Q: Which surface of the target, a cupin from Nostocales, does this nanobody cover?

The target sequence is: MTEQNFVDTDTRQWLEIDLLPGTKILSLAEPVPQGSIHKLKMAAGTIIPVHFHPCDEYVYVLQGTIETGGRECTPGTFWFTPANTKNGPHRAITSVEILTIRLGQMGVFESLSTS

The starting nanobody is: QVQLVESGGALVQPGGSLRLSCAASGFTIKDYAMRWYRQAPGKEREWVAAISPGGGKPTYEDSVKGRFTISRDDARNTVYLQMNSLKPEDTAVYYCAAVDLRSVSDPFGTNAKRHWGQGTQVTVSS

Backbone model:
Amino acid sequence: MTEQNFVDTDTRQWLEIDLLPGTKILSLAEPVPQGSIHKLKMAAGTIIPVHFHPCDEYVYVLQGTIETGGRECTPGTFWFTPANTKNGPHRAITSVEILTIRLGQMGVFESLSTS
Amino acid sequence: QVQLVESGGALVQPGGSLRLSCAASGFTIKDYAMRWYRQAPGKEREWVAAISPGGGKPTYEDSVKGRFTISRDDARNTVYLQMNSLKPEDTAVYYCAAVDLRSVSDPFGTNAKRHWGQGTQVTVSS
Repeated sequence: MTEQNFVDTDTRQWLEIDLLPGTKILSLAEPVPQGSIHKLKMAAGTIIPVHFHPCDEYVYVLQGTIETGGRECTPGTFWFTPANTKNGPHRAITSVEILTIRLGQMGVFESLSTS
Repeated sequence: QVQLVESGGALVQPGGSLRLSCAASGFTIKDYAMRWYRQAPGKEREWVAAISPGGGKPTYEDSVKGRFTISRDDARNTVYLQMNSLKPEDTAVYYCAAVDLRSVSDPFGTNAKRHWGQGTQVTVSS
């Protein structure tokens, strides 16, 4: 049985992503097993290194300017990264807030995840 | 007893330099990511710099890049922040943190075990 679910983002606590210094995450939903809908904040100058997801990912820019795929993306920009294709690097030119929808697991080859 | 202790905070003029130290006791920093944060009055604590375990690469928030240098000396169990060309907007309490990235167990890496220092005040004023 399913029902409408609400998240009041104004009252939720942002969490630091310990593997990505300069970033914070606010989780909204799990659209599929191991998937994620979330908001991400990036401090200016933050870089998310190149990575690959085994699933499709969609991003919408809410605030600020983020450089990815050789272009500067401003608020209202949407992009789609197909499964198993190059993703990033993403560089925050200003402080940035984006909405991300990832339809599966994050993958195991994050350059930030090794001991 | 696990402890991080920052030192070196002072009042300096714009354009001046300071070197902050963060000495660890009760654990060794060798396997920890070491980070500096700062918090200005009325603002959230913000990340400033990070250096990976094992003498890894440093990273910096953009407003300090080129002016600040993070380094670690695992033999002395100490991390440093060299701050040059200081500006009034650098005024803050500076905190050292040790983050055990191996302890992350959630999909987003938000639950790492960490130790915080108590902070050291840096004031940049003419």

A: It mainly covers a loop running from target L15 to G22, where acidic E16 and D18 lie among hydrophobic side chains. CDR3 follows this loop, joined by CDR1, CDR2 and the framework, which also reaches target K24 and A44. Numbering is sequential along each chain, with no antibody scheme. Every structure and outcome here is a computed prediction, not a laboratory measurement.

Q: The first design makes the CDR3 replacements R102H and R114D. Binder R102 has no lasting contact, while R114 forms salt bridges with target E16 and D18. Is it a stronger or weaker binder than the start?

A: Much weaker, by prediction, with no reliable placement on the target. Aspartate at 114 probably turns attraction to the acidic pair into repulsion. The start remains the current lead.

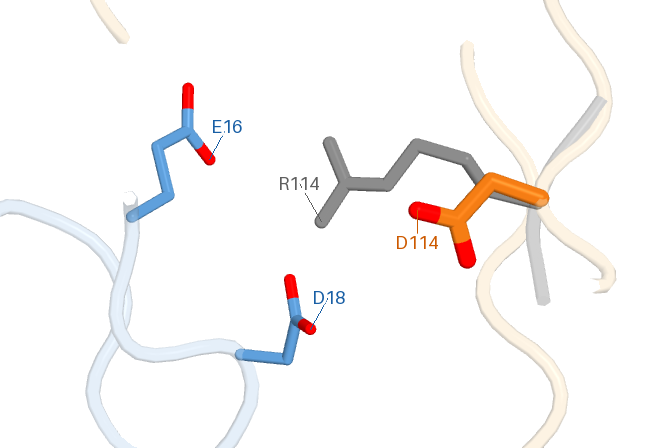
R114D is overlaid on the earlier pose, with the old side chain gray, the new one orange, and target E16 and D18 blue. Dashes in these pictures mark polar contacts in a single prediction; only those that persist from model to model count as bonds in the text.

Q: Binder A112 rests against target D18 and hydrogen-bonds to it through its backbone. Would one expect A112K with R114V to bind less well?

A: Yes, far weaker binding is expected, and the pose is uncertain. Valine cannot form the salt bridges, and lysine may crowd the loop.

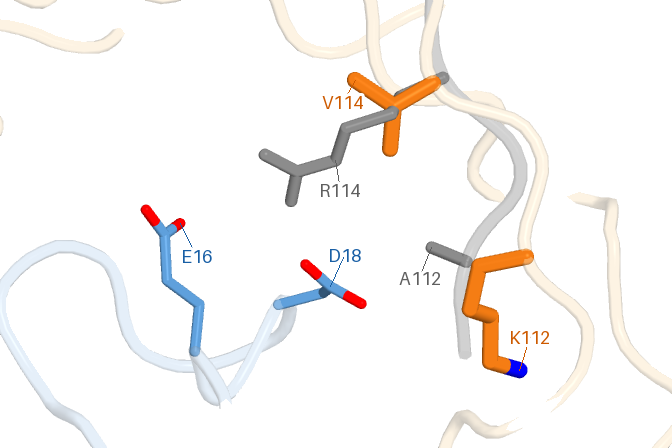
A112K and R114V are overlaid on the earlier pose beside target E16 and D18.

Q: In CDR3, L101 lies against target D18 and L19, and P107 grazes target M106. Do L101Y and P107G make the binder stick better?

A: No, predicted binding is much worse, with no settled pose. Tyrosine may be too bulky, or glycine may loosen a loop that proline stiffens.

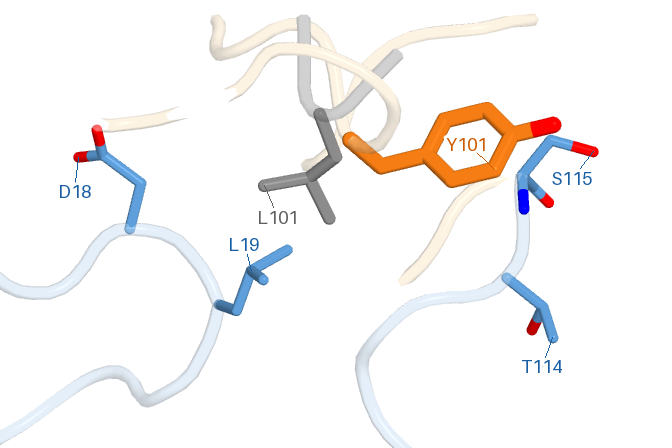
L101Y is overlaid on the earlier pose near target D18, L19, T114 and S115.

Q: A50 in CDR2 touches target P21, and G109 in CDR3 shares a backbone hydrogen bond with target D18. How does a design with A50L, G109R and R114K rank against the start?

A: Far above it in predicted binding, so it becomes the current lead. Binder L50 touches target P21 and S115, R109 keeps the backbone bond, and K114 pairs only with target D18. Elsewhere, binder R35 and E44 gain salt bridges to target E16 and K41 respectively, and binder P107 meets target F109. Binder W47 loses target G22, and binder D62 loses target A44. Replacing the flexible glycine may steady CDR3, but no replacement is tested alone.

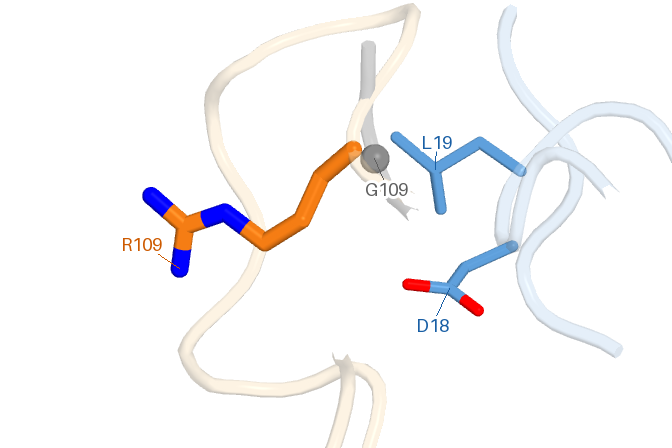
G109R is shown with target D18 and L19.

Q: Binder F108, in CDR3, now nestles among target I17, L20, I25, L40 and M106. Do L50F and F108H give a stronger or weaker binder?

A: A far weaker one is predicted, without a dependable pose. Polar histidine probably suits this greasy patch poorly, and phenylalanine may overfill position 50.

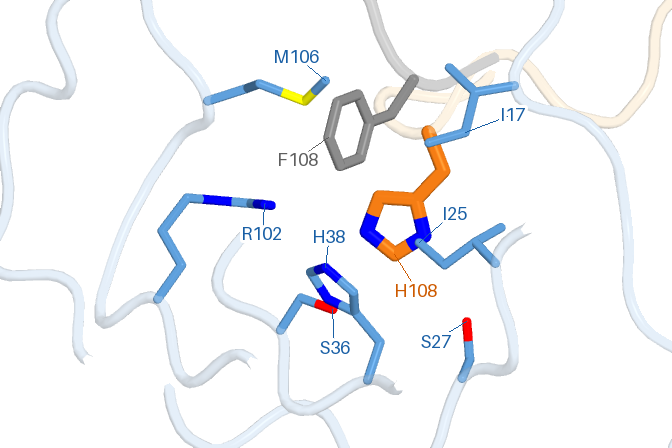
F108H is shown with target I17, I25, S27, S36, H38, R102 and M106.

Q: A33 in CDR1 touches target S115, binder P107 meets target M106, F109 and L112, and binder A112 still holds target D18. Should A33D, P107L and A112G weaken binding?

A: Yes, a large drop is predicted, and the pose shifts. Binder D33 has no stable partner, L107 only brushes target M106, and G112 keeps just its backbone bond. Binder F108 loses target L40, and binder N111 loses its bond to target D18. A reshaped CDR3 may be responsible.

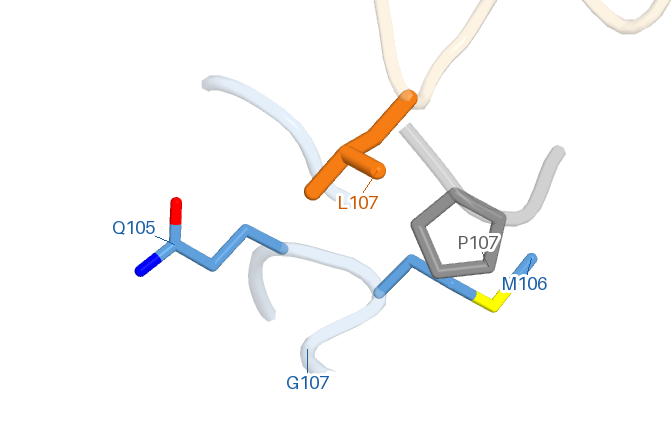
P107L is shown near target Q105, M106 and G107, with the old binder overlaid on the new pose.

Q: S52 in CDR2 touches target S115, and binder R109 bonds to the backbone of target D18. Do S52D and R109L improve binding?

A: No, modelled binding is much worse, and no clear pose emerges. Leucine could make the same backbone bond, so that contact does not explain the loss.

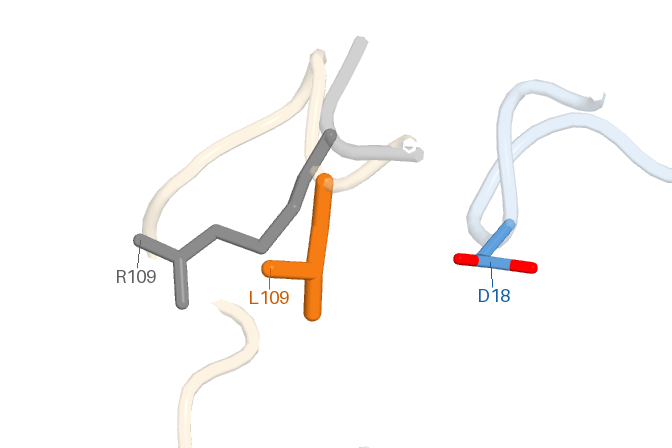
R109L is shown beside target D18.

Q: T110 in CDR3 lies along target L15, E16 and I17. Where does S52L with T110V rank?

A: Far below the current lead in the predictions, with its placement unresolved. Valine matches threonine in size, so the missing hydroxyl may matter, or leucine may not fit at 52.

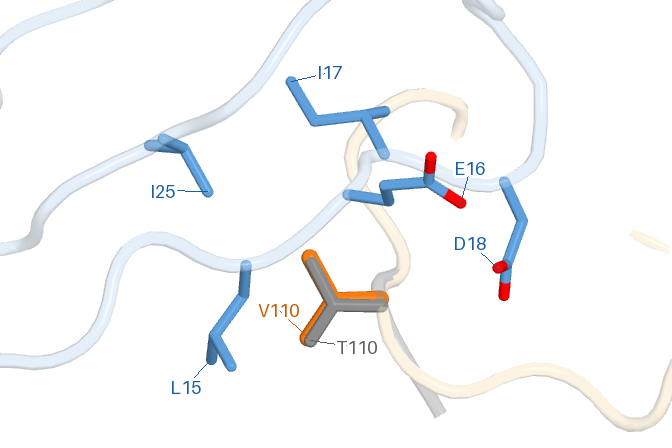
T110V is shown with target L15, E16, I17, D18 and I25.

Q: T59 in CDR2 skims target S115, which binder A33 also touches. Is a design with A33Q, T59L and T110K stronger or weaker?

A: Much weaker, as modelled, and it lacks a trustworthy pose. A long, charged lysine may fit badly where threonine hugs the target loop, though the other replacements could contribute.

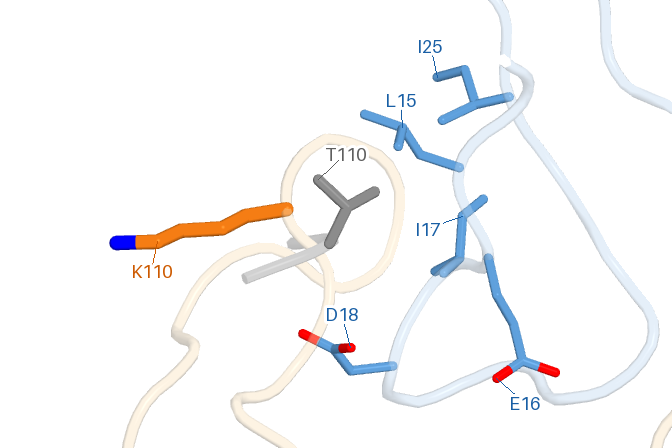
T110K is overlaid on the earlier pose beside target L15, E16, I17, D18 and I25.

Q: R35 in CDR1 forms a salt bridge with target E16 and hydrogen-bonds to the backbone of target D18 and S115. D106 in CDR3 grazes target L19. Would one expect R35L with D106F to bind less well?

A: Yes, far weaker binding is expected, with no firm placement. Leucine can make none of the arginine's polar bonds, which is a plausible cause.

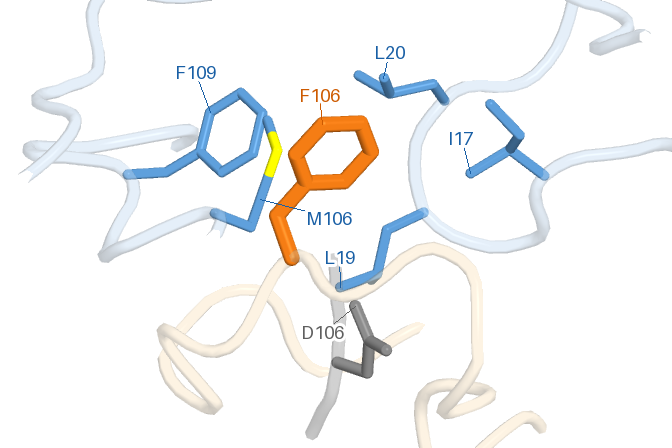
D106F is shown with target I17, L19, L20, M106 and F109.

Q: Binder L50 touches target P21 and S115, and binder K114 pairs with target D18. Do L50V and K114R help the binder stick?

A: Yes, predicted binding improves, and this becomes the current lead, still carrying R109. Binder V50 keeps the same partners, while R114 bridges to both target E16 and D18. Binder W47 gains target G22 and T46, and binder D62 touches target A44 again. Arginine's broad charged tip probably spans the acids better than lysine's, though the smaller residue at 50 may also help.

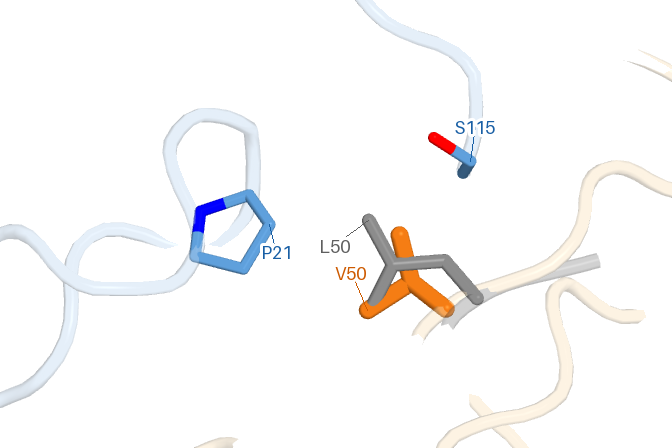
L50V is shown with target P21 and S115.

Q: Binder L101 now contacts target D18, L19, T114 and S115. How does L101E with R114Q rank?

A: Far below the current lead by prediction, with no convincing pose. Adding an acid and removing a positive charge near target D18 probably both work against binding.

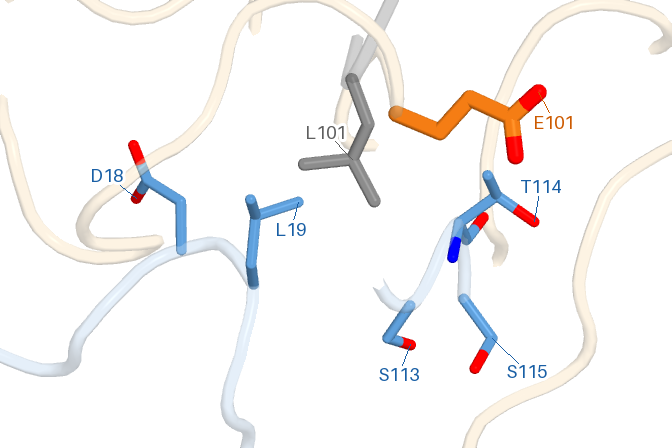
L101E is overlaid on the earlier pose near target D18, L19, S113, T114 and S115.

Q: Binder R35 keeps its polar bonds and also touches target P21, while N111 in CDR3 bonds through its backbone to target D18. Do R35N and N111T strengthen or weaken binding?

A: They are predicted to weaken it greatly, leaving the pose in doubt. Asparagine is neutral and probably too short to stand in for arginine, and threonine might also disturb CDR3.

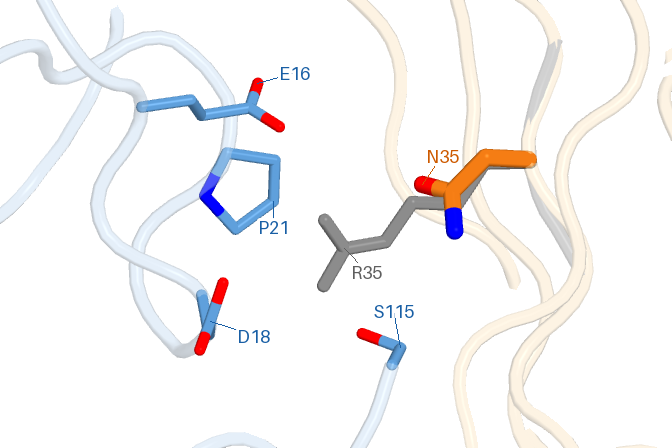
R35N is overlaid on the earlier pose beside target E16, D18, P21 and S115.

Q: V104 in CDR3 leans on target L19, and binder S52 still meets target S115. Should S52T with V104S bind less well?

A: Yes, much poorer binding is anticipated, without a reliable pose. Serine at 104 likely gives up a hydrophobic contact, and a branched residue may crowd position 52.

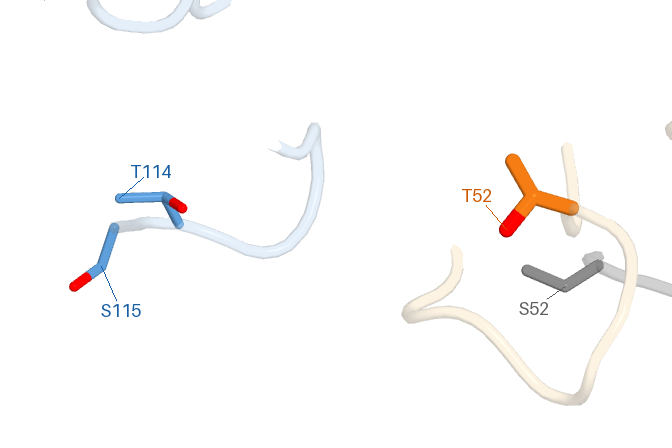
S52T is shown with target T114 and S115.

Q: I29 in CDR1 has no lasting target contact, and binder V50 touches target P21 and S115. Do I29F and V50A improve binding?

A: Yes, computed binding improves, and the design becomes the current lead. Binder F29 also lacks a regular partner, A50 touches only target S115, and binder D62 regains a backbone hydrogen bond with target A44. Alanine may let the framework settle closer, or phenylalanine may support CDR1 from within. The contacts do not decide between these.

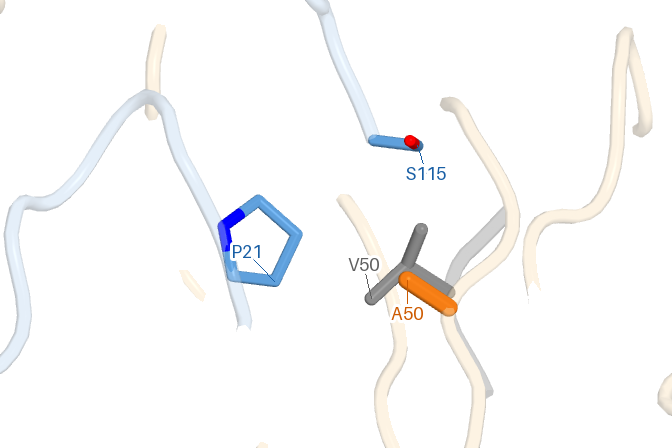
V50A is shown with target P21 and S115.

Q: In CDR3, S105 has no consistent partner, while R109 and A112 bond through their backbones to target D18. Where does a design with S105L, R109Y and A112R rank?

A: Far below the current lead in predicted binding, with no well-defined pose. Arginine may be too large for the alanine's place, though the three effects cannot be separated.

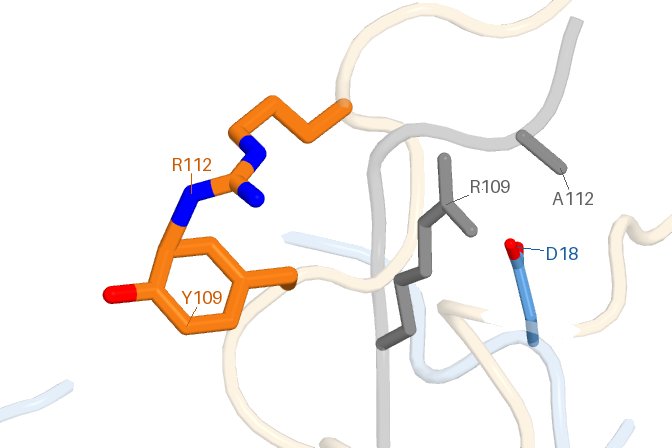
R109Y and A112R are shown beside target D18.

Q: Which design ranks highest overall?

A: The one produced by I29F and V50A, which is predicted to bind far better than the start, with a confident interface. Positions 50 and 114 are back at their starting residues, so it differs only by I29F and G109R.

Its sequence is: QVQLVESGGALVQPGGSLRLSCAASGFTFKDYAMRWYRQAPGKEREWVAAISPGGGKPTYEDSVKGRFTISRDDARNTVYLQMNSLKPEDTAVYYCAAVDLRSVSDPFRTNAKRHWGQGTQVTVSS

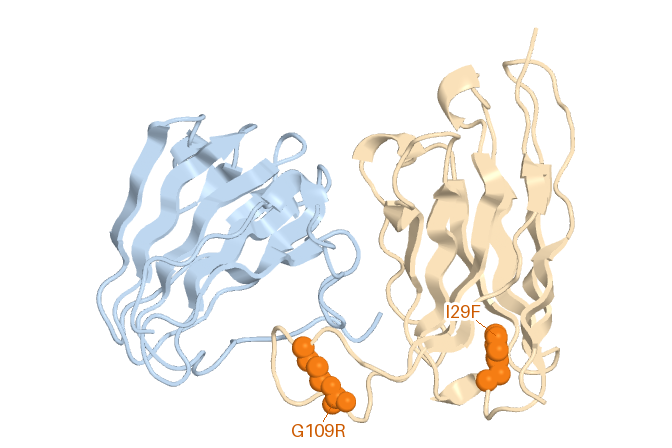
The whole final complex is shown with the target pale blue, the binder pale orange, and side chains that differ from the start as orange spheres.

Q: What does this target want from a binder?

A: The predictions favor arginines at binder 35 and 114 facing target E16 and D18, and a CDR3 backbone from 109 to 112 that hydrogen-bonds to target D18. The best designs have arginine at 109, although its modelled bond uses only the backbone, and compact residues at 110 and 112.

Hydrophobic contacts surround this polar center: binder L101 and V104 cover target L19, and binder P107 and F108 meet the patch around target M106 and F109. In the framework, Y37 bonds to target E16, W47 covers target P21, and E44 pairs with target K24 and K41. Small residues at binder 33, 50 and 52 are favored beside target S115.

The predictions argue against neutral or acidic substitutes for the arginines facing the acids, polar residues at the hydrophobic contacts, and extra bulk along the target loop. Because every design combines replacements, each preference at a single position remains an inference.